Substitutions in a minibinder against a lipocalin-like protein

The target was a lipocalin-like domain-containing protein from Bacillaceae.

Target sequence: MKRFMLFIILLFVLSACQSEPPKTKFIGETENWKAIAEVKTEEKKNKFILQYKGNEINSIGEFEFKLSSSNGQWGMGAIELNSDGTFKEENKNADTLSIFKASEKNVTIKWNDKEETFSLN

Starting minibinder: SEVRRELDEILYGEEGYRLRPYRPRIERIIERIVRLHRLQRSPAARDPRVRREIRDEFIRTNRELREIYRGAPPEAQILLRRIMHYPSWSFQN

Computed backbone of the complex, before any changes:
Amino acid sequence: MKRFMLFIILLFVLSACQSEPPKTKFIGETENWKAIAEVKTEEKKNKFILQYKGNEINSIGEFEFKLSSSNGQWGMGAIELNSDGTFKEENKNADTLSIFKASEKNVTIKWNDKEETFSLN
Amino acid sequence: SEVRRELDEILYGEEGYRLRPYRPRIERIIERIVRLHRLQRSPAARDPRVRREIRDEFIRTNRELREIYRGAPPEAQILLRRIMHYPSWSFQN
């Protein structure tokens, strides 16, 4: 009886310590764009990737993006896609980390007088 | 600050002579960015209109840096890419 109860208590303690690992990668897309926001916890880095989904990469020109959450906003403007249709940015800024860690995030992209907003999940 | 020291290593370090024709413009850009970061942390940045102006100024400043990049020879462009990838060129609030 006492040994069985101790075993059951130990099982509860182990279960109570089990939690889902924090989500580190958030992905979203629209007709024209795919975005990935990733937290590299061990390196204390944030990685942001945009991919234009269309074929006319050179038609995009200068664009602007904003990553928005309850913890703040982070973005850049007057940027251009790489020749493969991507934009990639890493940073180690602690203030930006809280934005990337937020469970609910949106990306807004502005280009050629167009605008799209979509969630990252 | 730490960002200024890292930029000085690029501008004035061993390879920095390749940026000499662009240094006056780059220095003005850095001064502007430092002021924008200070303003961004100030009480004035609680006003949404001020936040929009700060964002617009970050974008204009980044555009000027990219114009320097586009006009530079390849050996200078390598160093300019290191400068352009610093997180200080992005807005945040």

All the structures and effects that follow were predicted by a structural model and, though plausible, have not been checked by experiment.

The first mutant carried Gln92Leu, in the binder's strand, where the glutamine had rested against target Asp95 and Thr96 and hydrogen-bonded to the latter. The modelled interaction got much stronger. The binder shifted, Leu92 lay against target Asp95 and Ile99, and binder Arg41 and Arg66 gained salt bridges to target Asp95 and Glu62, respectively. A hydrophobic side chain probably suited the surface around Ile99. This mutant became the incumbent, the design on which further substitutions were made.

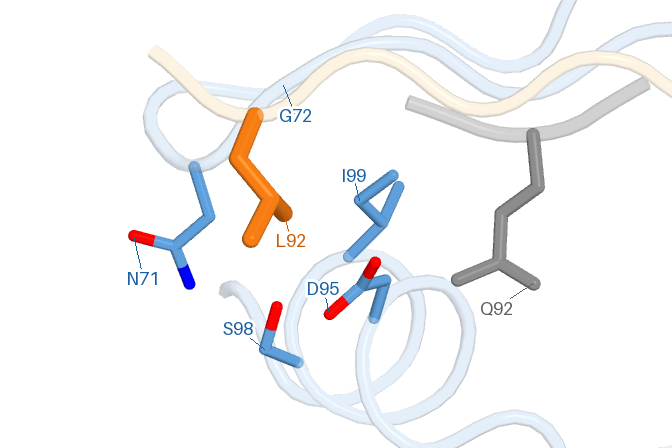
Gln92Leu, with the old side chain in gray, the new one in orange, and target residues including Asp95 and Ile99 in blue. Dashes in these pictures mark polar contacts in a single prediction; the text goes by what most predictions agree on, which may be fewer bonds.

Next door, Phe91Tyr added a hydroxyl to a binder residue whose backbone had paired with that of target Gln73. This was expected to hurt badly. Tyr91 hydrogen-bonded to target Glu64, touched Met76 and paired its backbone with Gly75 instead. The binder's strand had apparently slipped along the target's into a less favorable alignment.

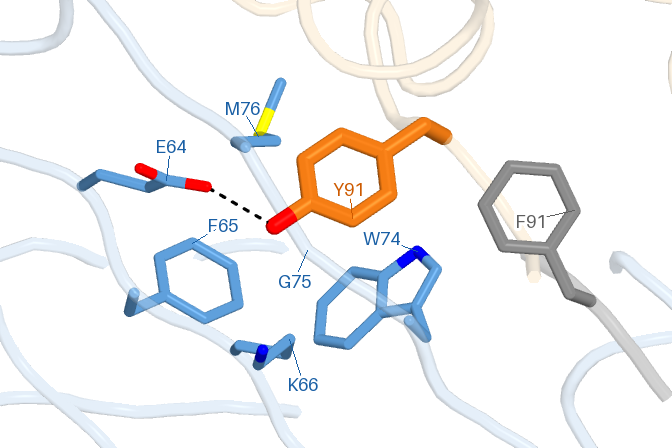
Phe91Tyr near target Glu64, Gly75 and Met76, with the old binder laid onto the new pose.

Phe91Lys put a flexible, charged side chain at the same position opposite target Gln73. The mutant was expected to be a far weaker binder. It could not be placed reliably on the target, so there were no new contacts to interpret. Phenylalanine may have helped to hold the strand in place in a way its backbone bond did not reveal.

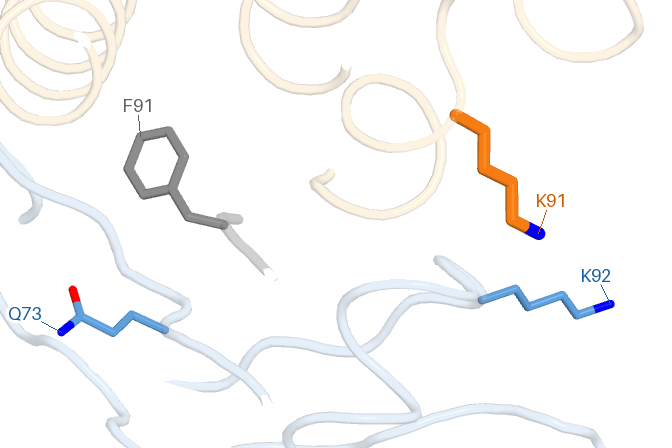
Phe91Lys laid onto the earlier pose, beside target Gln73 and Lys92.

At the binder's tip, Asn93Leu replaced a residue that had nestled against target Asn71 and hydrogen-bonded to the backbones of Ser70 and Asn71. The modelled interface deteriorated sharply. In a shifted pose, the leucine's backbone paired with target Gln73, and binder Arg55 lost its salt bridge to target Glu64. The small polar asparagine had probably anchored the end of the binder to that target loop.

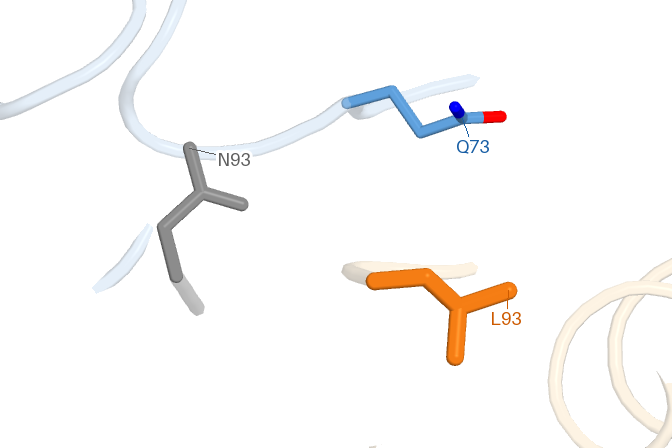
Asn93Leu and target Gln73, with the old binder laid onto the new pose.

In the binder's third helix, Arg70Thr changed an arginine that had formed a salt bridge with target Glu80. The modelled interaction became much weaker. Threonine found no lasting partner, and binder Leu92 lost touch with target Ile99. Reaching Glu80 presumably called for a long, positively charged side chain.

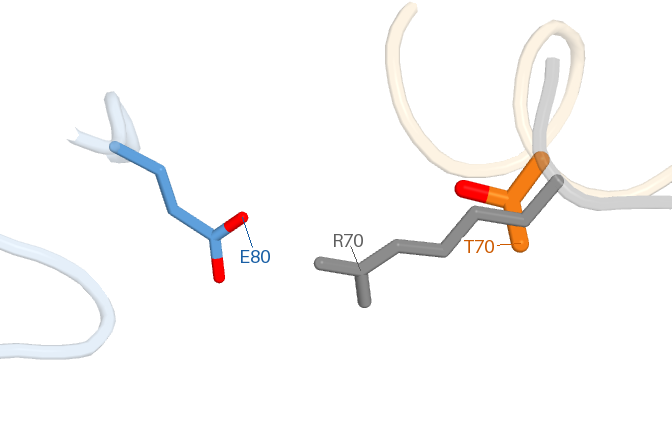
Arg70Thr, shown with target Glu80.

One helical turn earlier, Arg66Glu reversed a charge. The binder's arginine had lain against target Glu62 and Glu80, with a salt bridge to the former and a hydrogen bond to the backbone of Ala78. The substitution was expected to hurt a great deal, and no dependable arrangement of the complex emerged. Repulsion between the new acid and the target's two glutamates was a likely cause.

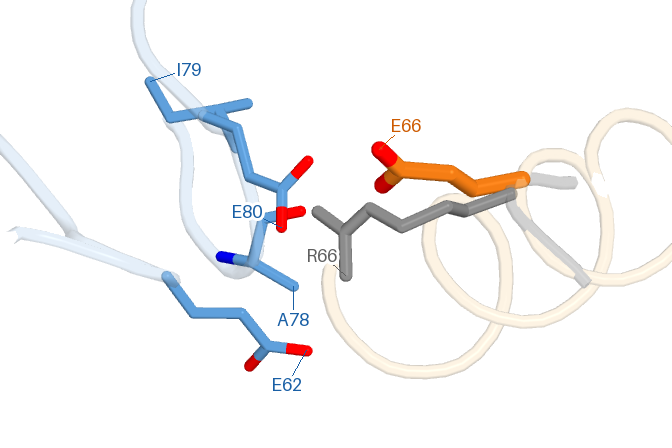
Arg66Glu laid onto the earlier pose, near target Glu62, Ala78, Ile79 and Glu80.

Arg63Asn, on the same helix, replaced an arginine that had touched target Ala78 and formed a salt bridge with Glu62. The result was expected to be a much weaker binder, and its position on the target was uncertain. Short, neutral asparagine could not form that bridge, which had perhaps helped to dock the helix.

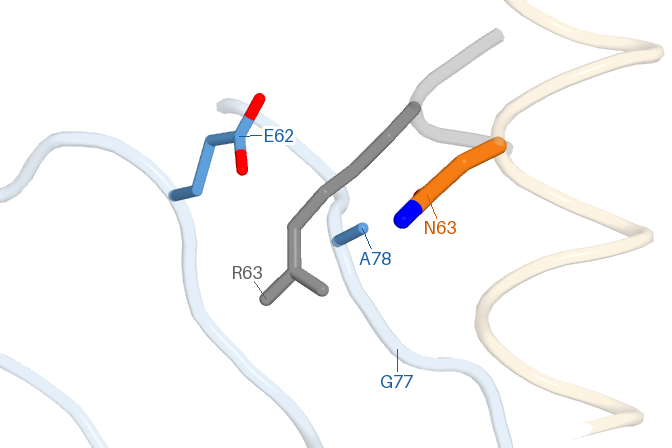
Arg63Asn beside target Glu62, Gly77 and Ala78.

Back in the binder's strand, Phe91Trp enlarged the aromatic residue whose backbone had bonded to target Gln73. The modelled interface deteriorated greatly. Like tyrosine, tryptophan paired with target Gly75, while binder Ser88 lost its hold on target Trp74. Aromatic character alone was evidently not enough: taken together, the three replacements suggested that the incumbent's alignment depended on a nonpolar ring of phenylalanine's size.

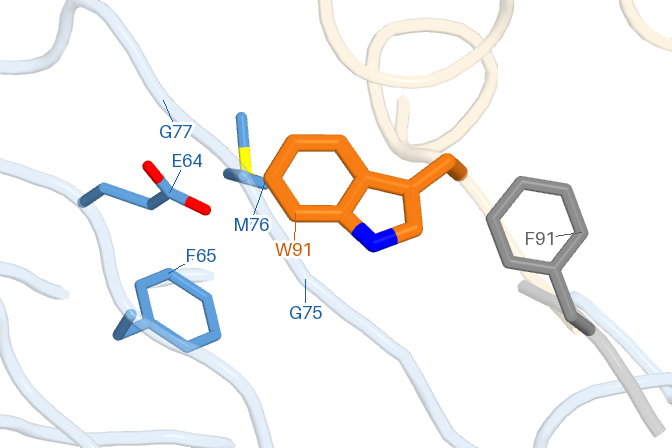
Phe91Trp near target Glu64, Gly75 and Met76, with the old binder laid onto the new pose.

Ser90Gly removed a side chain in the binder's strand that had only brushed target Gln73, Trp74, Asp95, Thr96 and Ile99. The modelled interaction got far weaker. Glycine grazed target Trp74 and Gly75, the binder moved, and its Arg66 lost the salt bridge to target Glu62. Serine's faint contacts hardly explained so large an effect, but glycine's flexibility may have loosened the strand.

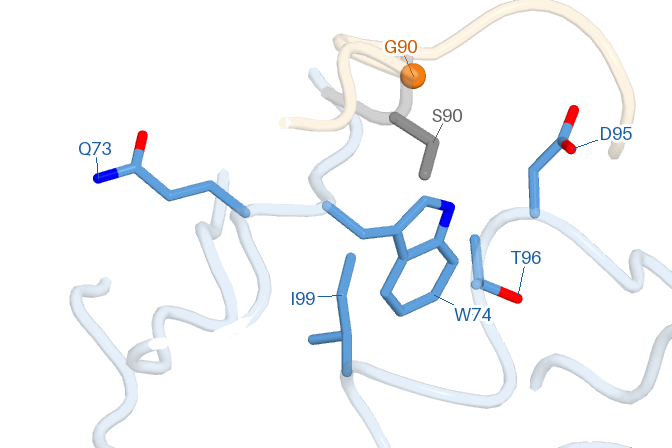
Ser90Gly among target Gln73, Trp74, Asp95, Thr96 and Ile99.

In the binder's fourth helix, Tyr86Asp replaced a ring that had leaned on target Ile79. This substitution was expected to hurt severely. Aspartate made no consistent contact, binder Ser88 parted from target Trp74 and Met76, and binder Phe91 paired with target Gly75. A small charged residue was probably a poor cover for isoleucine, and losing that support may have let the strand slide.

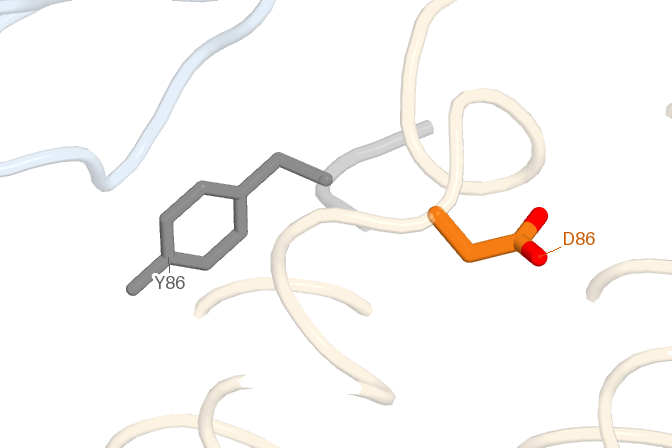
Tyr86Asp, with the old binder laid onto the new pose and no target residue near enough to draw.

Trp89Tyr changed a residue in the binder's strand that had spread across target Glu64, Gly75, Met76 and Gly77, pairing its backbone with Gly75. The modelled interface improved. Tyr89 kept the backbone bond, hydrogen-bonded to target Glu64 and lay against Lys66. Meanwhile binder Asn62 gained a bond to the backbone of target Ala78, and binder Arg66 traded target Glu62 for Ile79. A smaller ring bearing a hydroxyl seemed a better match for this charged patch. The mutant, carrying both Leu92 and Tyr89, became the incumbent.

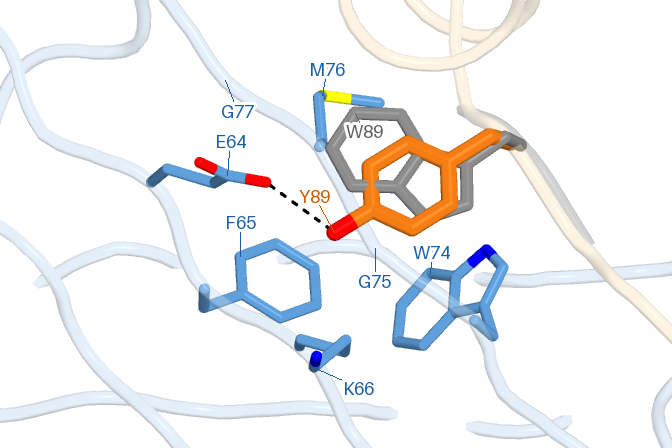
Trp89Tyr with target residues including Glu64, Lys66 and Gly75.

Arg66Glu was then made in this incumbent, where the arginine had touched target Ile79 and bonded to the backbone of Ala78. Again the mutant was expected to be a far weaker binder, and it could not be positioned with any certainty. This time there had been no salt bridge at that position to lose, which pointed toward the added negative charge as the trouble.

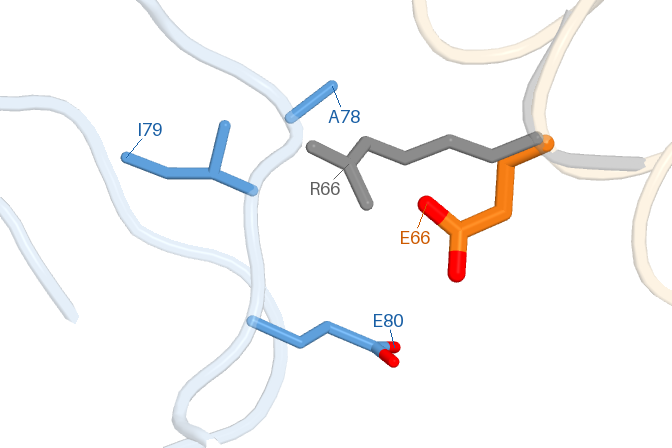
Arg66Glu laid onto the incumbent's pose, beside target Ala78, Ile79 and Glu80.

Arg66Val put a small, uncharged residue in place of that same arginine next to target Ala78 and Ile79. The modelled interaction stayed about as strong, and the incumbent was kept. Valine made only glancing contact with Ala78. The arginine therefore seemed dispensable in this design, and glutamate had more likely suffered from its acidic surroundings than from the missing contacts.

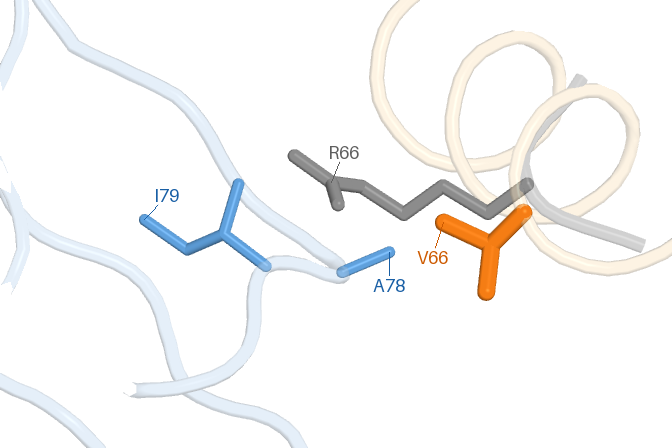
Arg66Val next to target Ala78 and Ile79.

Leu92Met exchanged the binder's leucine, which had sat against target Asp95 and Ile99, for a more flexible hydrophobic residue. It was expected to make little difference, so leucine stayed. Methionine touched the same two residues, suggesting that either nonpolar shape could serve there.

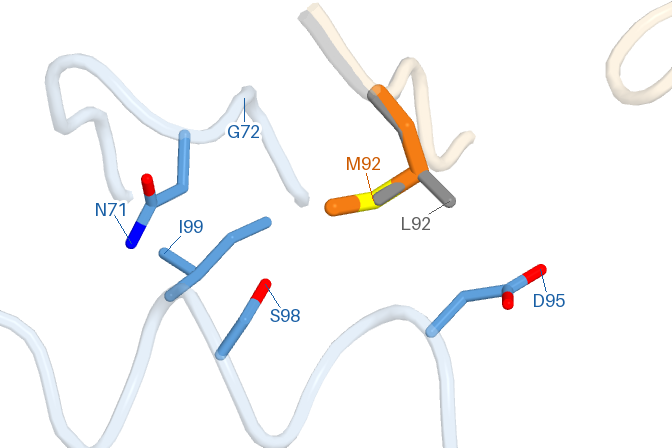
Leu92Met with target residues including Asp95, Ser98 and Ile99.

In the binder's second helix, Arg41Met replaced an arginine that had formed a salt bridge with target Asp95. The modelled interface was about as good as before, and the incumbent stood. Methionine still lay against Asp95, so either the charge pair had contributed little or the new contact made up for it.

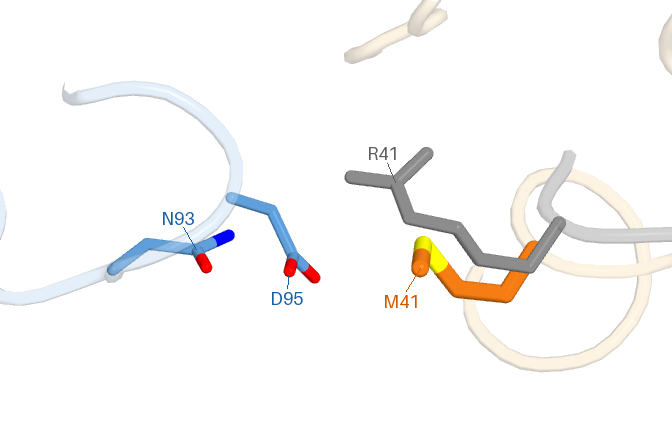
Arg41Met near target Asn93 and Asp95.

Asn62Val, in the binder's third helix, replaced a residue that had hydrogen-bonded to the backbones of target Gly77 and Ala78. The modelled interaction was essentially unchanged in strength, and the substitution was not kept. Valine rested on target Ala78, while binder Arg66 left target Ile79 and regained its salt bridge with target Glu62. These gains may have offset the lost hydrogen bonds.

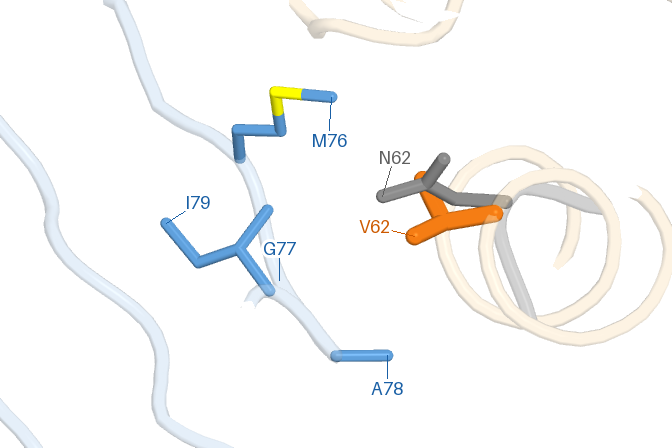
Asn62Val beside target Met76, Gly77, Ala78 and Ile79.

The best design overall carried Gln92Leu and Trp89Tyr, and it was expected to be a much stronger binder than the starting one.

Final sequence: SEVRRELDEILYGEEGYRLRPYRPRIERIIERIVRLHRLQRSPAARDPRVRREIRDEFIRTNRELREIYRGAPPEAQILLRRIMHYPSYSFLN

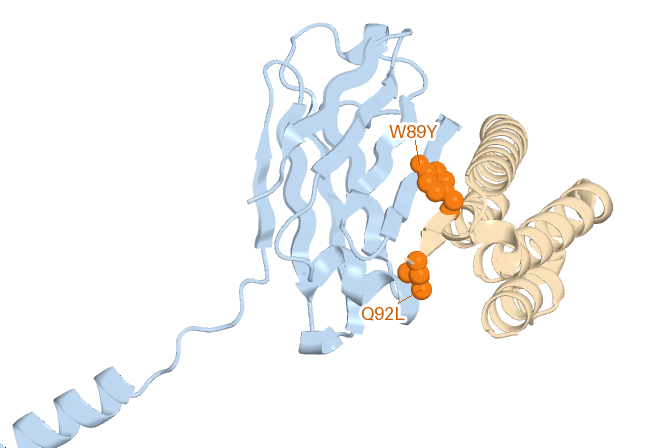
The whole final complex, with the target in pale blue, the binder in pale orange, and the side chains from Gln92Leu and Trp89Tyr as orange spheres.

The predictions favored a binder strand held in one particular alignment, with the backbones of binder positions 89, 91 and 93 paired to target Gly75, Gln73 and Asn71. Along that stretch they preferred tyrosine at 89 to reach target Glu64, serine over glycine at 90, phenylalanine at 91, leucine or methionine at 92 against target Ile99, and asparagine over leucine at 93. From the binder's helices, they favored Tyr86 against target Ile79, and the long, positive Arg63 and Arg70 facing target Glu62 and Glu80.

Binder positions 41, 62 and 66 were more forgiving, each accepting the nonpolar residue tried there. What the predictions argued against was an acid at 66 or 86, a short neutral residue at 63 or 70, and changes that appeared to unsettle the strand, including tyrosine, tryptophan or lysine at 91.